# Mutating a nanobody against a Burkholderiales plasmid-related protein

The target is a plasmid-related protein from Burkholderiales, or possibly one domain of it.

Target sequence: MFDILKDRYGAVMTLEQLAATLRRRPEGLRMALLKPKSEWAYRLNSHKFYIGRRMYFPTEAVAHLLDSGFELQGGRDGKANFN

Starting nanobody, numbered sequentially along the chain: QVQLVESGGGLVQAGGSLRLSCAVSGRTSSRAMYGWFRQAPGKEREFVATIIDSLGLTLYADSVKGRFTISRDTAKNMVFLQMNSLKIEDTALYYCAVKLSYIGANAGSPGGYAYWGQGTQVTVSS

Predicted starting complex, target first:
Amino acid sequence: MFDILKDRYGAVMTLEQLAATLRRRPEGLRMALLKPKSEWAYRLNSHKFYIGRRMYFPTEAVAHLLDSGFELQGGRDGKANFN
Amino acid sequence: QVQLVESGGGLVQAGGSLRLSCAVSGRTSSRAMYGWFRQAPGKEREFVATIIDSLGLTLYADSVKGRFTISRDTAKNMVFLQMNSLKIEDTALYYCAVKLSYIGANAGSPGGYAYWGQGTQVTVSS
């Protein structure tokens, strides 16, 4: 996963690139990260950083999350977060 | 405590090159982010470049992208800024800075960094 994401996005991913990768809308992803209630949101928050007003995530951290077989739980209540 | 000392500044003609060095002393971490900032007279300190070793990441301000290269020598705990194709607008006092962890920090803001060097002057003449 890391090689694929790194070739596509480089060493870090924007919120929009992360949302596309997780198949979530950027606005929904932003809210899930601001008020984390799930393990995946806590894991992503533990690696995020900023450049100016933009939030960024290490591509390797995203890849490790996906390689662990982690499922996004925030979509259970019919949110169109990536489906 | 962490201390940073910049060197390599000086007078250079437009189109020329300079290499800035920053000696870092004290305990740092694998998650540290290192930055170069600059301040022209009467202006606020602005972001130039950052490097985060643990991510293999380098970032540049648009105004210097393609001309400047940030790098590190981890064994010697040094940070470098290679400045090519220098312009008169690059004239400034250049600062090295570090934050011990990039997590939650803002790489593009002076407020994102905890420790600062004294600065080294770069003057580009026509």

All structures here are predictions, and the effect of each mutation on binding is likewise computed rather than measured.

## Y102I and G104A

Y102I and G104A, both in the nanobody's CDR3, give a mutant that ranks worse than the starting design. Originally, Y102 packs against the target's F49 and P58, and G104 makes a main-chain hydrogen bond with the target's K48. The mutant has no reliable docked position, so we cannot tell whether losing the ring or the glycine's flexibility matters more.

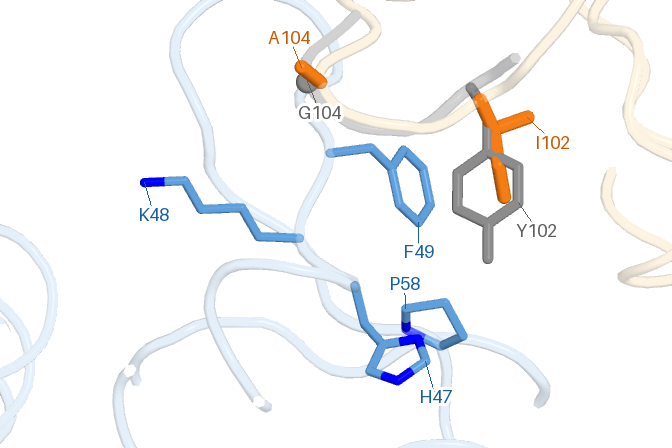
Y102I and G104A near target H47, K48, F49 and P58, with old side chains gray, new ones orange and target residues blue. Here and below, any dashes link polar atoms that lie close in one sampled model; some don't hold up in repeat predictions, and the text doesn't count them.

## L57R and I103V

With L57R in CDR2 and I103V in CDR3, the design ranks worse than the start. L57 normally lies against the target's V12 and F49, and I103 against its H47. The prediction cannot place this mutant with confidence. A charged arginine seems a poor partner for that hydrophobic patch, though the shorter valine may also contribute.

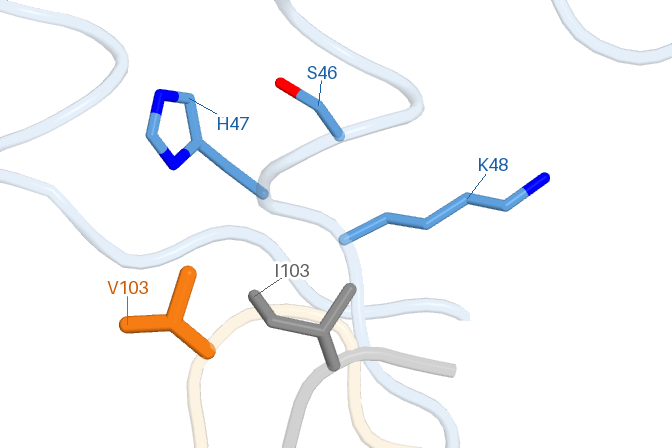
I103V beside target S46, H47 and K48.

## L57Y and A107V

Combining L57Y in CDR2 with A107V in CDR3 yields a mutant that ranks far better and becomes the current lead. Y57 keeps the leucine's contacts with target V12 and F49 and also reaches A11. V107 retains the alanine's main-chain hydrogen bond to target Y50 while adding packing on F49 and I51, the strand residues on either side. The nanobody's L55 loses touch with F49, but fuller coverage of this nonpolar surface probably outweighs that. Either mutation, or both, could be responsible.

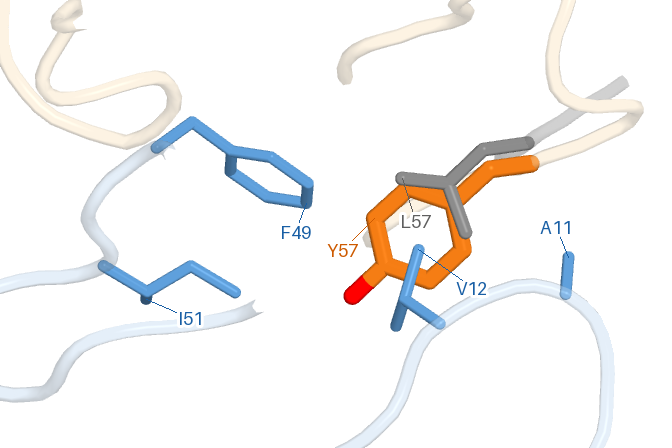
L57Y with target A11, V12, F49 and I51.

## Y57I and N106Y

The mutant carrying Y57I and, in CDR3, N106Y ranks far worse than the current lead. I57 only grazes target A11, V12 and F49, which the tyrosine covered. Y106 still packs on target Y50 but gives up the asparagine's packing on G52 and its hydrogen bond to that residue's backbone. Both positions lose something, and the return of the nanobody's L55 to F49 apparently does not compensate.

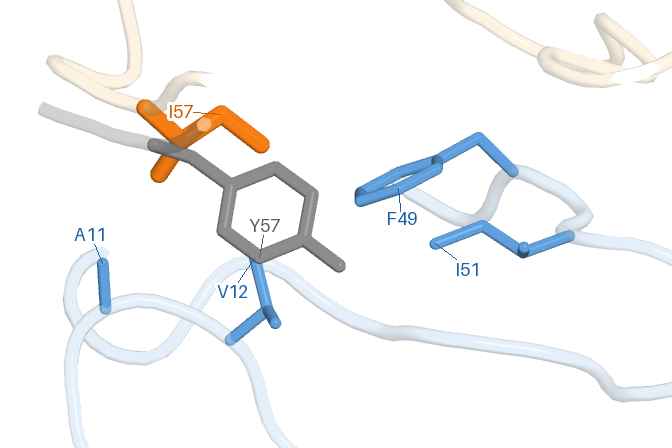
Y57I with target A11, V12, F49 and I51.

## G56D and N106T

G56D in CDR2, paired with N106T, ranks far worse. Where G56 merely brushed target A11, the aspartate forms a salt bridge with target K6. T106, however, hardly reaches target Y50 and G52 and lacks the hydrogen bond to G52, while the nanobody's V107 comes away from I51. An exposed salt bridge often adds little, and may be a poor trade for these contacts.

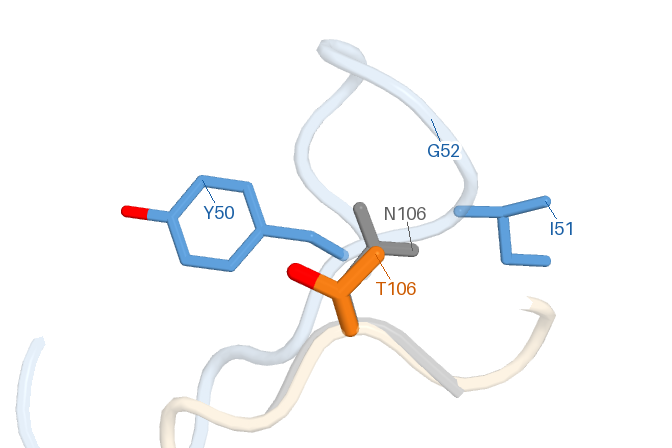
N106T beside target Y50, I51 and G52.

## L55K and I103M

Introducing L55K in CDR2 along with I103M makes the design rank far worse. In the current lead, L55 rests on target P58 and I103 on target H47; the mutant yields no trustworthy pose. Putting a lysine's charge against a nonpolar proline is a plausible cause, but I103M cannot be ruled out.

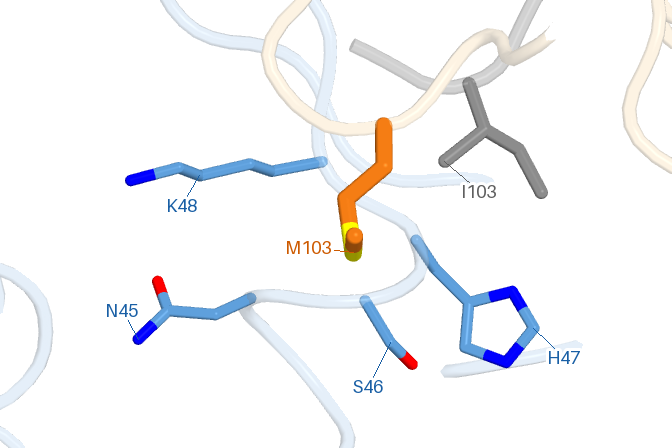
I103M near target N45, S46, H47 and K48.

## Y57W and G104L

Next come Y57W and G104L, which together rank far worse. They replace the tyrosine covering target A11, V12 and F49 and the glycine hydrogen-bonded to target K48. Both add bulk, so crowding may be the problem, but the predicted complex is too uncertain to show it.

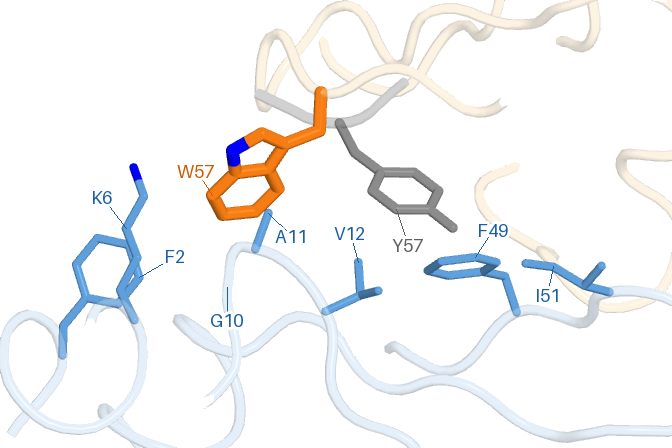
Y57W, with the mutant overlaid on the earlier design's pose, near target F2, K6, G10, A11, V12, F49 and I51.

## G56I and L59F

A mutant with G56I and L59F, both in CDR2, ranks far worse. I56 skims target A11 much as the glycine did, and F59 packs on target I51 as the leucine did. Nearby, the nanobody's Y57 loses A11 and its L55 picks up F49. The larger side chains find no new partners, though these modest shifts do not really explain so large a drop.

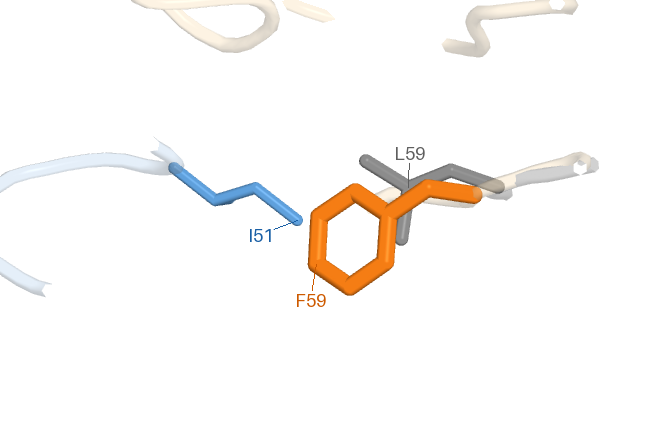
L59F against target I51.

## L55F and L59N

L55F with L59N ranks far worse than the current lead. F55 extends the leucine's contact with target P58 to V12 and F49, but the polar N59 all but loses target I51. The rest of the nanobody rearranges: I52 meets F49, Y57 trades A11 for I51, and I103 leaves H47. Extra contacts at one position evidently do not guarantee a better fit overall.

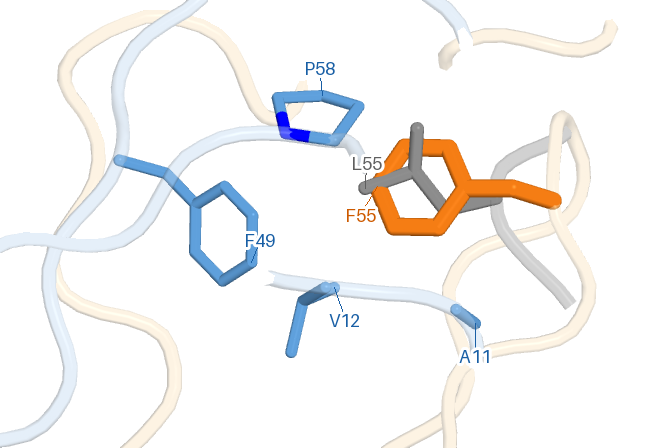
L55F with target A11, V12, F49 and P58, the old binder overlaid on the new pose.

## N106L and V107F

Mutating neighbors in CDR3, N106L and V107F, produces a design that ranks far worse. In the current lead, these positions cover the target from F49 to G52 and hydrogen-bond to the backbone of Y50 and G52. No dependable pose emerges for the mutant. Leucine cannot make the asparagine's side-chain hydrogen bond, and phenylalanine may be awkwardly large here.

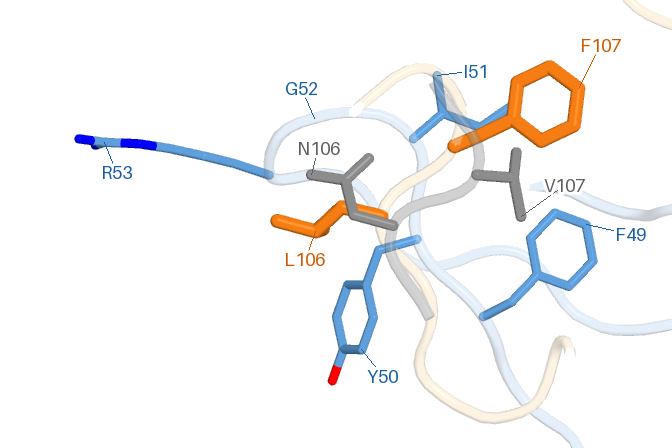
N106L and V107F, overlaid on the earlier design's pose, near target F49, Y50, I51, G52 and R53.

## G104W and V107Y

With G104W and V107Y, the mutant ranks far worse. The original residues make main-chain hydrogen bonds to target K48 and Y50, respectively, and the valine also packs on F49 and I51. The mutant's placement is uncertain, but large rings could well keep CDR3 from approaching closely enough for backbone pairing.

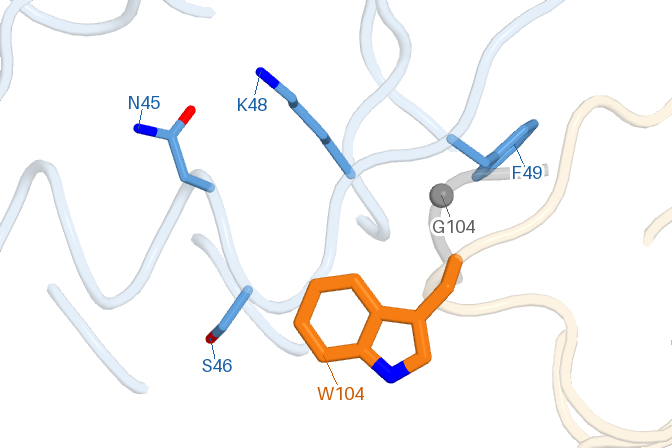
G104W, overlaid on the earlier design's pose, near target N45, S46, K48 and F49.

## K99G and I103A

K99G and I103A, both in CDR3, give a mutant that ranks better and takes over as the current lead. Position 99 has no consistent target contact before or after. A103 gives up the isoleucine's packing on target H47 and only brushes S46, H47 and K48. Meanwhile, R31 in CDR1 gains a hydrogen bond to the backbone of target S46, and the nanobody's L55 regains F49, although V107 loses I51. Trimming these side chains may let the loops settle differently, but their effects cannot be separated.

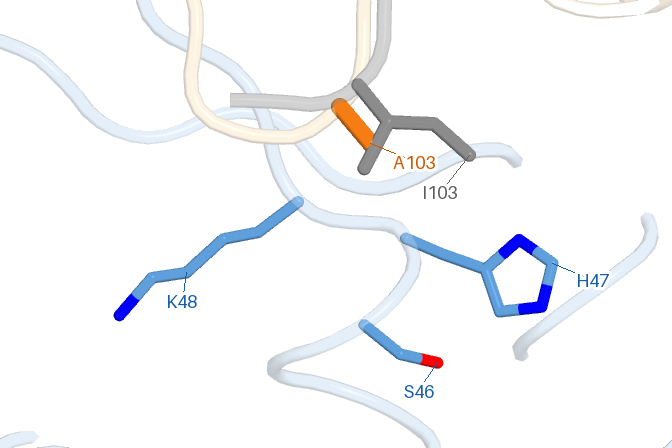
I103A beside target S46, H47 and K48.

## L59Y and V107F

The pairing of L59Y and V107F ranks far worse than the current lead. Y59 stays on target I51, and F107 adds I51 to the valine's packing on F49 while keeping the hydrogen bond to Y50. The nanobody's Y102 gains H47 and its N106 gains I51 and G52, whereas L55 loses F49. These contacts do not account for the result; perhaps the rings fit only with strain.

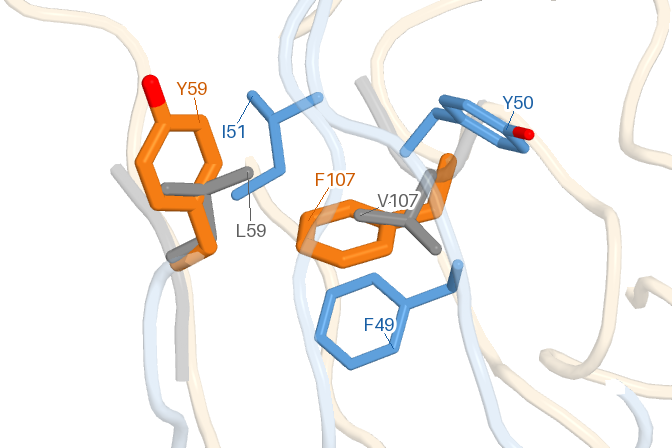
L59Y and V107F with target F49, Y50 and I51.

## Y57L and A103I

Y57L and A103I restore the starting residues at both positions, and the mutant ranks far worse. L57 keeps target F49 but loses A11 and V12. I103 packs on target H47 again and the nanobody's N106 gains G52, but R31 loses its hydrogen bond to S46 and V107 leaves F49. This supports keeping Y57 and A103 as a pair, without telling us which counts more.

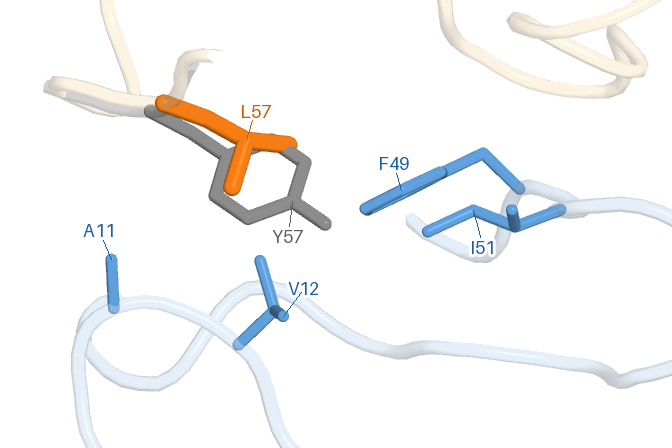
Y57L with target A11, V12, F49 and I51.

## G56S and G104A

Replacing two glycines through G56S and G104A makes the design rank worse. S56 remains at the fringe of target A11, and A104 preserves the main-chain hydrogen bond to target K48. Unchanged contacts offer no explanation. Glycine allows backbone angles that other residues resist, so one of these loops may depend on that freedom.

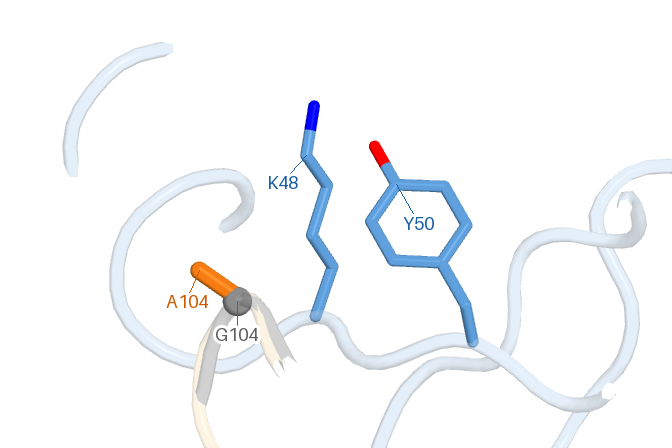
G104A near target K48 and Y50.

## L55Y and Y102F

Together, L55Y and Y102F rank far worse. Both original residues pack on target F49 and P58. Y55 leaves F49, hydrogen-bonds to H47 and lies against P58, E60 and A61. F102, lacking the hydroxyl, keeps F49 but exchanges P58 for H47, and the nanobody's I52 moves onto F49. The original shared packing on F49 and P58 seems worth more than these new contacts.

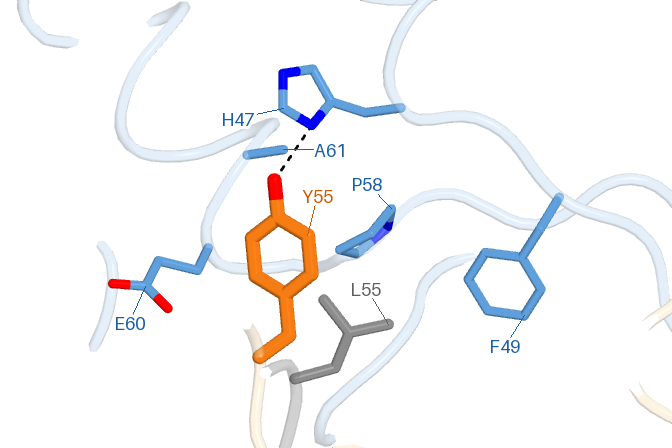
L55Y with target H47, F49, P58, E60 and A61.

## Y57I and G104P

When Y57I is combined with G104P, the mutant ranks far worse. I57 keeps target V12 but swaps A11 and F49 for P58. Proline has no amide hydrogen and restricts the backbone, which probably explains the lost hydrogen bond to target K48. Elsewhere in the nanobody, L55 loses F49 and Y102 loses P58, while L59 reaches F49 and both Y102 and A103 meet H47.

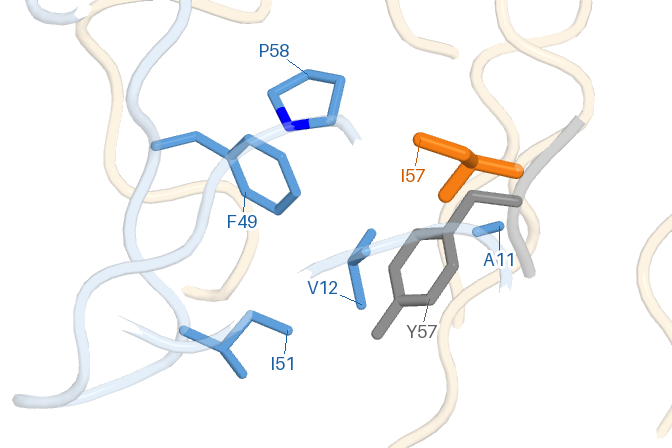
Y57I with target A11, V12, F49, I51 and P58.

## V107L and G108I

V107L and G108I in CDR3 produce a mutant that ranks better, and it becomes the current lead. L107 keeps the hydrogen bond to target Y50 and packs on I51 as well as F49. G108 scarcely met Y50, whereas I108 lies against I51 and G52. The nanobody's N106 also gains packing on G52, though Y57 loses F49. Extending aliphatic coverage along the target strand is a likely reason, with the credit belonging to the pair.

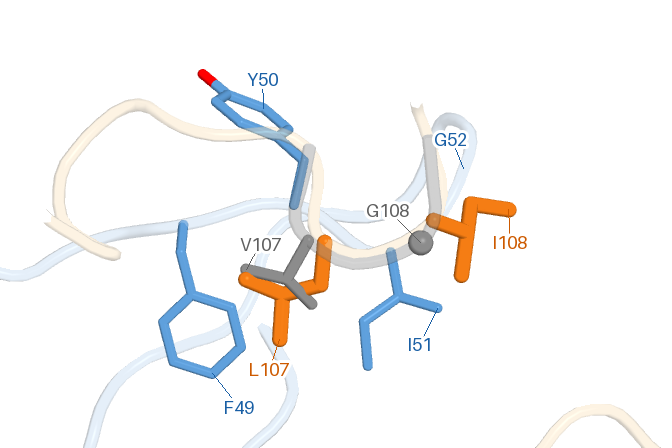
V107L and G108I with target F49, Y50, I51 and G52.

## A105W and I108L

The CDR3 mutations A105W and I108L leave the design ranking about the same, so the current lead stays. W105 makes the same main-chain hydrogen bond to target Y50 as the alanine and adds no packing, suggesting that its side chain points away. L108 holds target I51 but loses G52. Both look tolerated, unless their effects cancel.

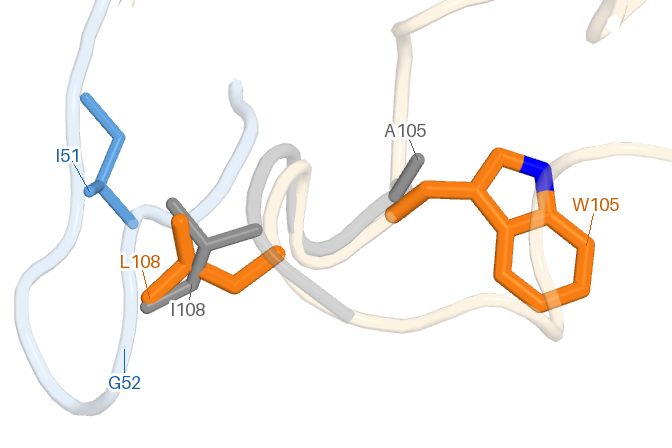
A105W and I108L near target I51 and G52.

## The resulting nanobody

The best design overall carries L57Y, K99G, I103A, A107L and G108I. It ranks far better than the start, and its interface is predicted with confidence.

Final sequence: QVQLVESGGGLVQAGGSLRLSCAVSGRTSSRAMYGWFRQAPGKEREFVATIIDSLGYTLYADSVKGRFTISRDTAKNMVFLQMNSLKIEDTALYYCAVGLSYAGANLISPGGYAYWGQGTQVTVSS

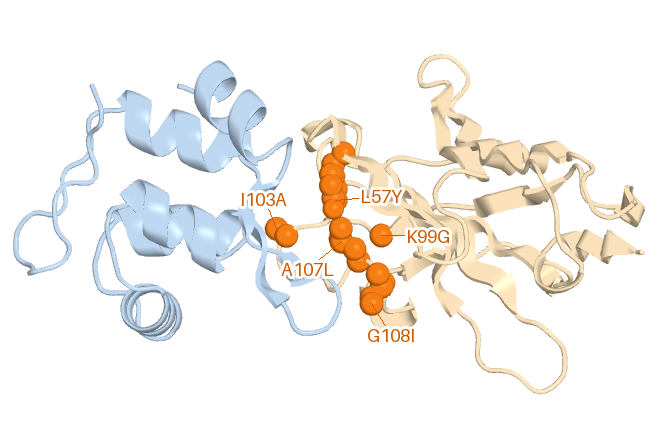
The whole final complex, with the target pale blue, the nanobody pale orange and side chains that differ from the start as orange spheres.

## What this target wants from a binder

The predictions favor a CDR3 that pairs its backbone with the target's K48 to G52 segment. G104 hydrogen-bonds to K48, and A105 and L107 to Y50, while the N106 side chain bonds to the backbone of G52. Glycine at 104 and asparagine at 106 are best kept, whereas 105 appears to accept even tryptophan.

They also favor nonpolar cover for the target's A11, V12, F49, I51 and P58. In the final nanobody, Y57 lies on A11, V12 and I51; L55 and Y102 share F49 and P58; and L59, L107 and I108 surround I51. That suggests tyrosine at 57 and 102, and medium-sized aliphatic side chains at 55, 59, 107 and 108. At the edge, Y102 hydrogen-bonds to target H47, and R31 reaches the backbone of target S46, a bond that appears with the small G99 and A103.

The changes to avoid are charges at 55 or 57, aromatic rings at 55, 59 or 107, and replacement of G56 or G104. Every mutant with one of these ranks worse, but each also carries a second mutation, so these are patterns in the predictions rather than isolated effects.